Side-chain changes in a nanobody designed against Pseudomonas ClpP

The target is the Clp protease ClpP from Pseudomonas.

Target sequence: MNPPGIDFRIRHLKALYEWILSQGESPLLSFSTEYPGVKVPKVNSTREGQLTLDMSNSMVTGLAFNVETSVISLMASFSGTFQSIRIPAQAVLLLYAKESKRGEGFLVELPSPTEVRRRPSLTVVS

Starting nanobody, numbered sequentially along the chain: QVQLVESGGGLVQAGGSLRLSCAASGRIFSNGAMGWFRQAPGKEREFVAVVRTIDGRTDYAHSVKGRFTISRDNAKNTVYLQMNSLKPEDTAVYYCAVFQNTGPDDLTEYWGQGTQVTVSS

Co-folded model of the target and the binder:
Amino acid sequence: MNPPGIDFRIRHLKALYEWILSQGESPLLSFSTEYPGVKVPKVNSTREGQLTLDMSNSMVTGLAFNVETSVISLMASFSGTFQSIRIPAQAVLLLYAKESKRGEGFLVELPSPTEVRRRPSLTVVS
Amino acid sequence: QVQLVESGGGLVQAGGSLRLSCAASGRIFSNGAMGWFRQAPGKEREFVAVVRTIDGRTDYAHSVKGRFTISRDNAKNTVYLQMNSLKPEDTAVYYCAVFQNTGPDDLTEYWGQGTQVTVSS
Repeated sequence: MNPPGIDFRIRHLKALYEWILSQGESPLLSFSTEYPGVKVPKVNSTREGQLTLDMSNSMVTGLAFNVETSVISLMASFSGTFQSIRIPAQAVLLLYAKESKRGEGFLVELPSPTEVRRRPSLTVVS
Repeated sequence: QVQLVESGGGLVQAGGSLRLSCAASGRIFSNGAMGWFRQAPGKEREFVAVVRTIDGRTDYAHSVKGRFTISRDNAKNTVYLQMNSLKPEDTAVYYCAVFQNTGPDDLTEYWGQGTQVTVSS
């Protein structure tokens, strides 16, 4: 049984993702690559230890938000390598709409000294 | 509950061509992908080519791009790999794979038994 609160983040991310798609925009997901359990190919962003993915249907395959494990799963290609990607919800820094920049930020707590950029929830500015 | 059967492997001289086929039985959903992977003796299994079921977009490993072409026959639930300009380093067991959601929140991988491709110099 998961403690209260863990289940909330994955469900929140799923709902926000679906909302962004409903607005006709591409969901961009930023996450720490240094968080335990993250499974991605290594890319040249080691200075910050994070990666941003375009989560639109045109960019990813088989996207799933697993409530039981609190892990986001998908298949994608990186530089000629098609592979599975696993992102614990607790590793997510930001999920936002590409064009409008509307979305939410999340606190990520890492076991390493690498500083992770954090943002509060975005405020709509007209 | 997807079963995959590969065929079309064999022995071919360098510079030759082969066409692999993979017949899928069971349900293939629109939000998935079908593809080919290969494993040479003593090496890890590596990606070769993929086609997405929703829009037919393809991608290839750098080592085969321009020589191999993946295609799909939706009516027969079959994916093909046309392999041209074969090289001895293409020698491997070739596996068909399907990646798709089997539940609302789970991604499942299905794999075939493999077919041997041997390229002699």

All structures and binding outcomes described here come from computation, and none has been measured experimentally.

1. The variant p.Val50Met + p.Asn101Ser is predicted to be deleterious relative to the starting design. In that design, Val50 in CDR2 lies against target Phe82, while Asn101 in CDR3 touches target Gly62 and hydrogen-bonds to its backbone. The variant cannot be placed reliably on the target. A longer methionine might crowd Phe82, but neither mutation can be blamed individually.

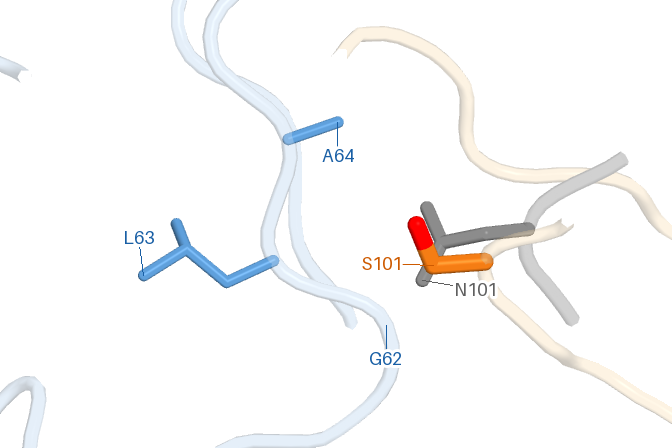
The site of p.Asn101Ser, with the old side chain in gray, the new one in orange and target Gly62, Leu63 and Ala64 in blue. The close-ups each come from a single predicted structure, whose polar contacts are dashed; the text goes by what most predictions agree on, which may be fewer bonds.

2. Combining p.Gly32Ser + p.Asn101Asp is predicted to be deleterious. Gly32 in CDR1 originally grazes target Thr61, and the new contacts are unresolved. Aspartate cannot donate a side-chain hydrogen bond as asparagine does, and its charge may suit the target backbone near Gly62 poorly.

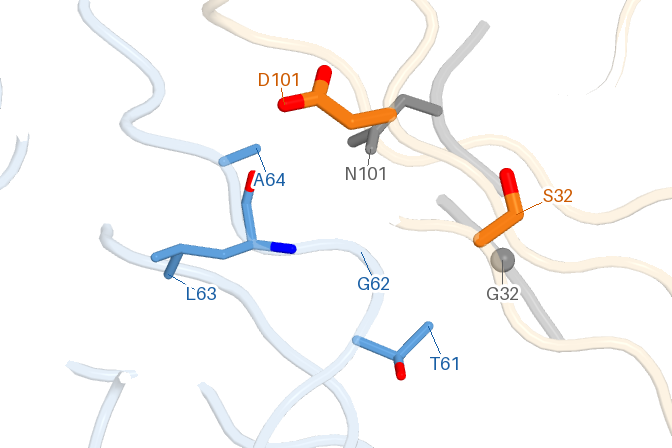
Mutations p.Gly32Ser + p.Asn101Asp beside target Thr61, Gly62, Leu63 and Ala64.

3. For p.Arg52Met + p.Phe99Tyr, the predicted effect is deleterious. Binder Arg52 hydrogen-bonds to the backbone of target Asn57, Ser58 and Val60, which a methionine side chain cannot reproduce. Binder Phe99 rests on target Met75 and Phe82, a nonpolar patch where an added hydroxyl could be costly. With no dependable model of the complex, both explanations remain inferences.

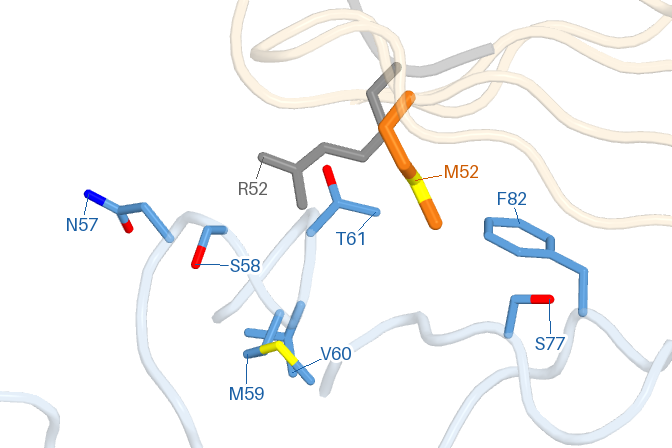
Mutation p.Arg52Met with target Asn57 to Thr61, Ser77 and Phe82.

4. The triple mutation p.Arg57Tyr + p.Asn101Ala + p.Asp106Ser is predicted to be deleterious. It removes the side chains that hydrogen-bond to the target backbone at Ser58 (from Arg57) and Gly62 (from Asn101), whereas binder Asp106 only brushes target Ala64. No trustworthy binding arrangement emerges, so the three effects cannot be separated.

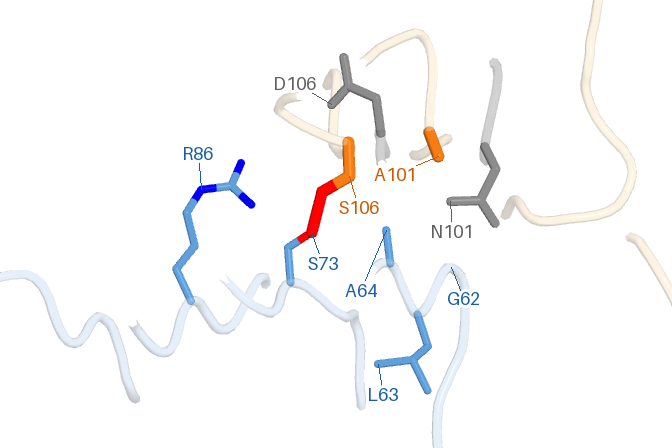
Mutations p.Asn101Ala + p.Asp106Ser near target Gly62, Ala64, Ser73 and Arg86.

5. Introducing p.Asp59Tyr + p.Asp105Phe + p.Leu107Tyr is expected to be deleterious. Beforehand, binder Asp59 hydrogen-bonds to target Ser77, Asp105 forms a salt bridge with target Lys14, and Leu107 covers target Gly62, Leu74 and Met75. Where the new rings would sit is uncertain, but replacing two paired carboxylates with bulky aromatics is a plausible cause.

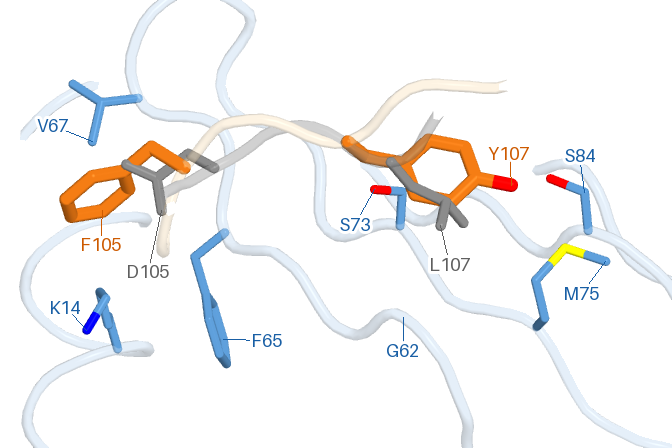
Mutations p.Asp105Phe + p.Leu107Tyr among target Lys14, Gly62, Phe65 and Met75.

6. With p.Val50Tyr + p.Asp105Thr, a deleterious effect is predicted. The model offers no clear placement for this variant. Threonine lacks the charge that pairs with target Lys14, and tyrosine may be too large for the space valine fills beside target Phe82.

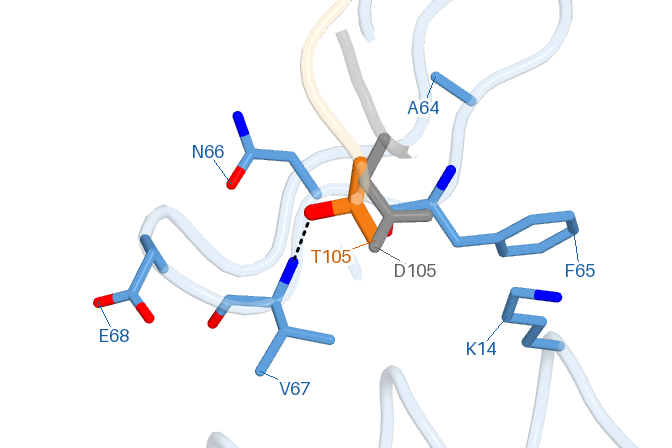
Mutation p.Asp105Thr with target Lys14, Phe65 and Asn66.

7. The pair p.Ala33Val + p.Arg57Tyr is predicted to be deleterious. Ala33 in CDR1 lightly touches target Thr61 and Phe82, and binder Arg57 reaches the backbone of target Ser58. Either a branched valine or a rigid aromatic ring might fit poorly, although the complex is too uncertain to show this.

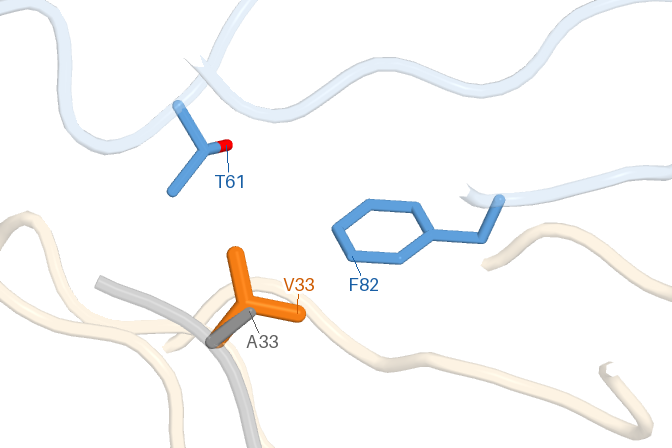
Mutation p.Ala33Val next to target Thr61 and Phe82.

8. For p.Ala33Leu + p.Phe99Tyr, the computed effect is deleterious. Both original residues border target Phe82, both become larger, and no reliable complex results. Crowding around Phe82 would fit this outcome and those of the earlier enlargements at binder positions 33, 50 and 99, though none is tested alone.

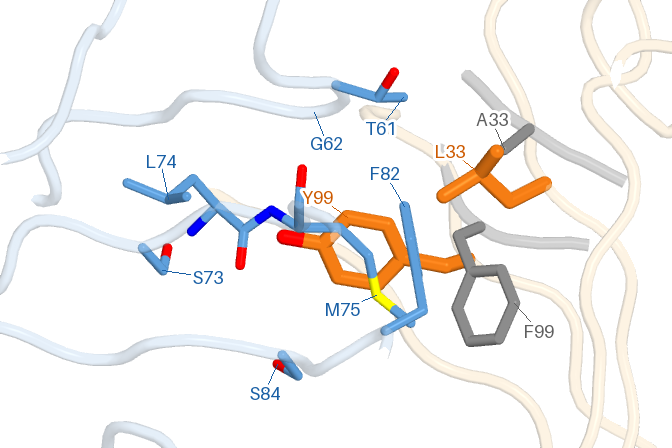
Mutations p.Ala33Leu + p.Phe99Tyr around target Thr61, Met75 and Phe82.

9. The variant p.Pro104Tyr + p.Asp106Leu is predicted to be strongly beneficial and replaces the start as the best design so far. Neither proline nor tyrosine at 104 holds a steady target contact here, and Leu106 merely skims target Asn66 as well as Ala64. Elsewhere, binder Asn31 gains packing against target Gly62, Arg52 a hydrogen bond to target Thr61, and Asp105 packing against target Ala64, while Asn101 loses its bond to target Gly62. The mutated residues' own contacts explain little, but removing a proline and a charge may let CDR3 settle differently.

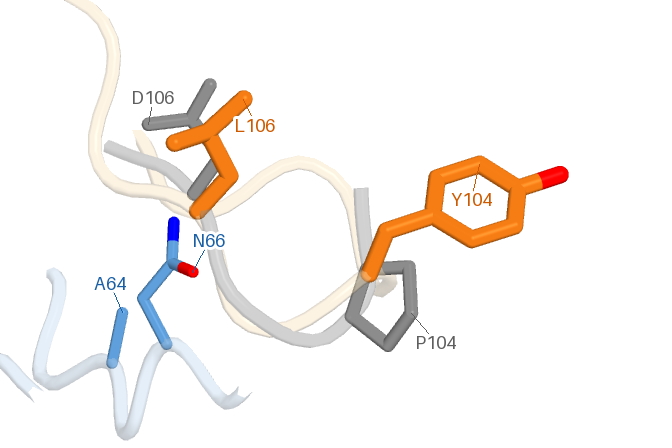
Mutations p.Pro104Tyr + p.Asp106Leu with target Ala64 and Asn66.

10. Added to variant 9, p.Leu107Pro + p.Glu109Phe is predicted to be strongly deleterious. Binder Leu107 lies across target Gly62, Ser73, Leu74 and Met75, whereas Glu109 scarcely reaches target Ser84 and Arg86. The variant has no well-defined position on the target. Proline may sacrifice packing and distort the loop, though Phe109 could also contribute.

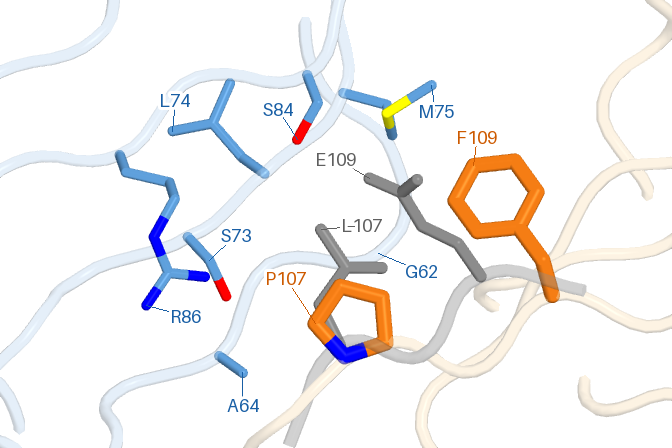
Mutations p.Leu107Pro + p.Glu109Phe near target Ser73, Met75, Ser84 and Arg86.

11. The combination p.Asn101Ile + p.Leu106Asn has a strongly deleterious predicted effect. Ile101 contacts target Gly62 and Ala64 but loses the hydrogen bond that Asn101 makes to the backbone of target Leu63 in variant 9. Binder Asn106 gains a hydrogen bond to target Asn66, yet Asn31 loses its packing and bond at target Gly62, and Arg52 its bond to target Thr61. The new bond apparently cannot offset this disrupted polar network.

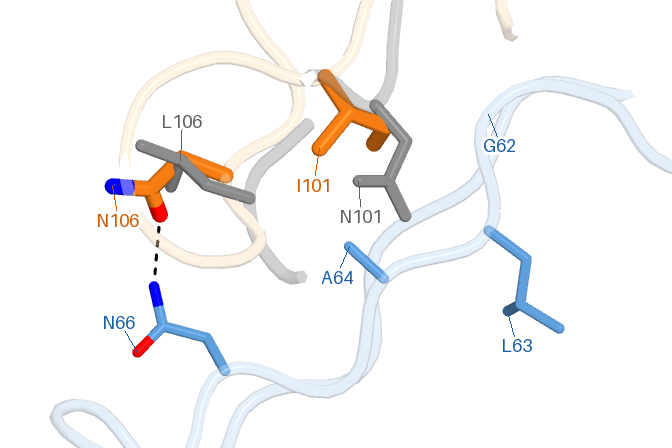
Mutations p.Asn101Ile + p.Leu106Asn beside target Gly62, Leu63, Ala64 and Asn66.

12. Making p.Phe99Ser + p.Asp105Leu is predicted to be strongly deleterious. No credible complex is obtained, so the explanation rests on the former contacts. Serine is probably too small to replace phenylalanine against target Met75 and Phe82, and leucine cannot keep the salt bridge to target Lys14.

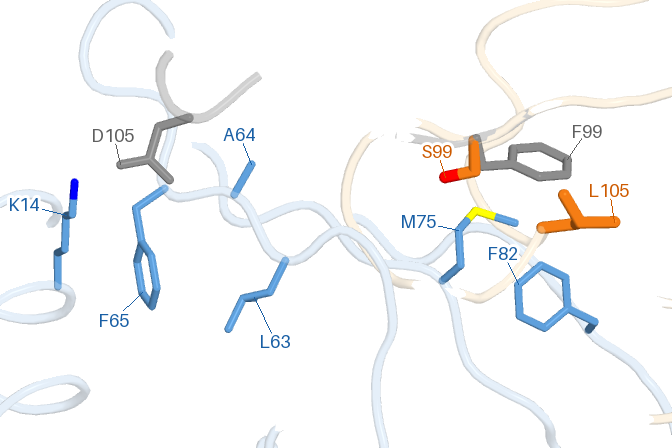
Mutations p.Phe99Ser + p.Asp105Leu laid onto the earlier design's pose, with target Lys14, Phe65, Met75 and Phe82.

13. The pair p.Asn101Ser + p.Gly103Lys is predicted to be beneficial, and both mutations are carried forward. Ser101 preserves the packing on target Gly62 and the bond to the backbone of target Leu63. Unlike glycine, Lys103 hydrogen-bonds to target Lys14, doing so through its backbone, which suggests an effect of loop shape. Binder Asp59 also gains packing against target Ser77. Since serine is tolerated here, the outcome of variant 1 may reflect Met50 or the different loop context.

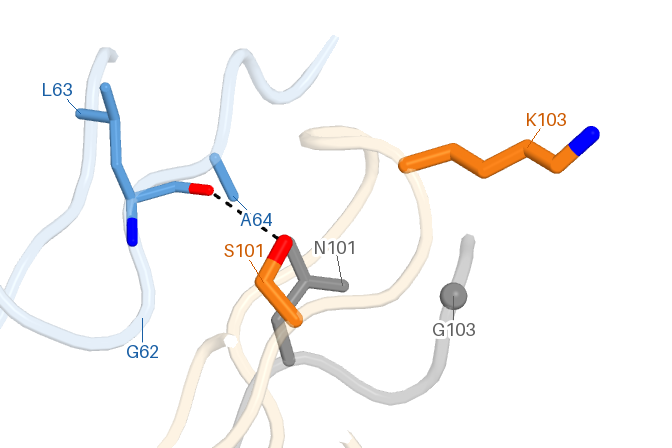
Mutations p.Asn101Ser + p.Gly103Lys with target Gly62, Leu63 and Ala64.

14. Against variant 13, p.Arg57Tyr + p.Thr102Asn is predicted to be strongly deleterious. Tyr57 trades the bond to the backbone of target Ser58 for a glancing contact with target Ser77, and binder position 102 has no lasting contact before or after. These small changes do not explain so large a loss. All three Tyr57 variants fare worse, hinting that the ring is unsuitable, but each carries other mutations.

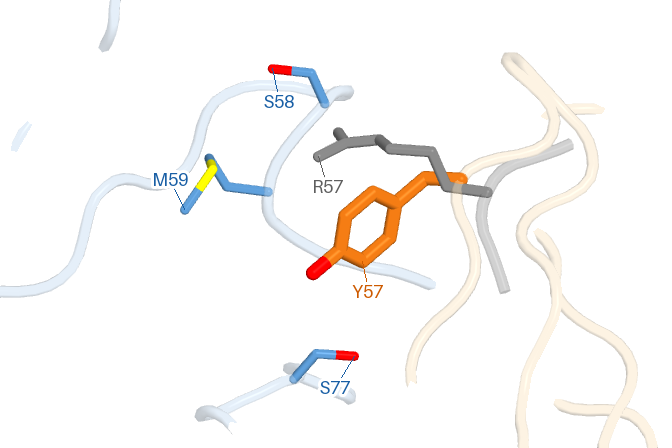
Mutation p.Arg57Tyr near target Ser58, Met59 and Ser77.

15. With p.Arg57Ser + p.Tyr104Met + p.Leu107Tyr, the predicted effect is beneficial, and all three are kept. In the model of variant 13, Tyr104 does engage the target, touching Tyr17, Leu21 and Leu63 and hydrogen-bonding to Asn57. Met104 gives up the Leu21 and Asn57 contacts, retains a backbone-to-backbone bond with target Phe65, and nestles among target Lys14, Tyr17, Glu18, Leu63 and Phe65. Its flexible, nonpolar chain may suit this site between helix and strand. Tyr107 exchanges target Leu74 for Arg86 while keeping Gly62, Ser73 and Met75. Ser57 loses the bond to target Ser58, which therefore appears dispensable. No single mutation can be credited.

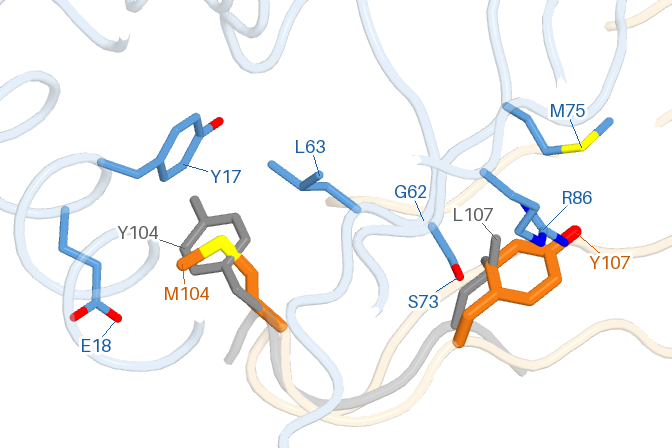
Mutations p.Tyr104Met + p.Leu107Tyr among target Tyr17, Glu18, Leu63, Met75 and Arg86.

The best design overall is variant 15, whose interface is modelled with confidence and predicted to be far better than that of the start. It carries p.Arg57Ser + p.Asn101Ser + p.Gly103Lys + p.Pro104Met + p.Asp106Leu + p.Leu107Tyr.

Final sequence: QVQLVESGGGLVQAGGSLRLSCAASGRIFSNGAMGWFRQAPGKEREFVAVVRTIDGSTDYAHSVKGRFTISRDNAKNTVYLQMNSLKPEDTAVYYCAVFQSTKMDLYTEYWGQGTQVTVSS

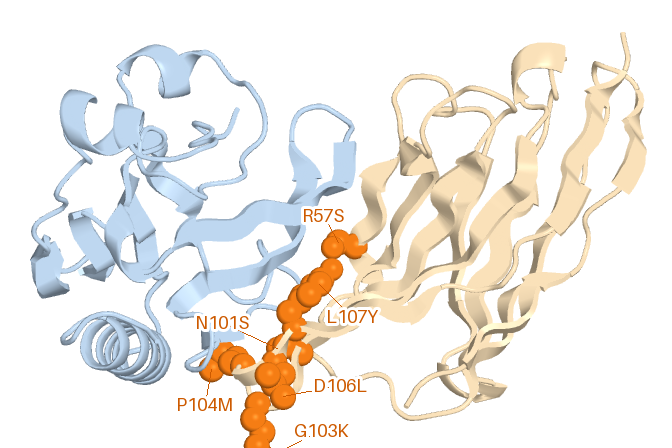
The final complex, with the target in pale blue, the binder in pale orange and side chains that differ from the start as orange spheres.

The predictions favor a binder that covers two largely nonpolar patches. Around target Met75 and Phe82, they favor aromatic Phe47 and Phe99 with compact Val50 and Ala33, flanked by leucine or tyrosine at binder position 107. Near target Tyr17, Leu63 and Phe65, they favor a large hydrophobic residue such as methionine at binder position 104.

The favored polar contacts are a salt bridge from binder Asp105 to target Lys14, a small hydrogen-bond donor at binder position 101 for the backbone of target Leu63, and bonds from binder Arg52 and Asp59 to target Ser77. The backbones of binder residues 31, 103 and 104 add bonds to target Gly62, Lys14 and Phe65, respectively, so loop shape probably matters alongside side-chain chemistry.

The predictions disfavor variants that enlarge binder positions 33 or 50, replace Phe99 or Asp105, or place tyrosine at 57, proline at 107, or an acidic or nonpolar residue at 101. Because every variant combines mutations, each of these preferences remains an inference.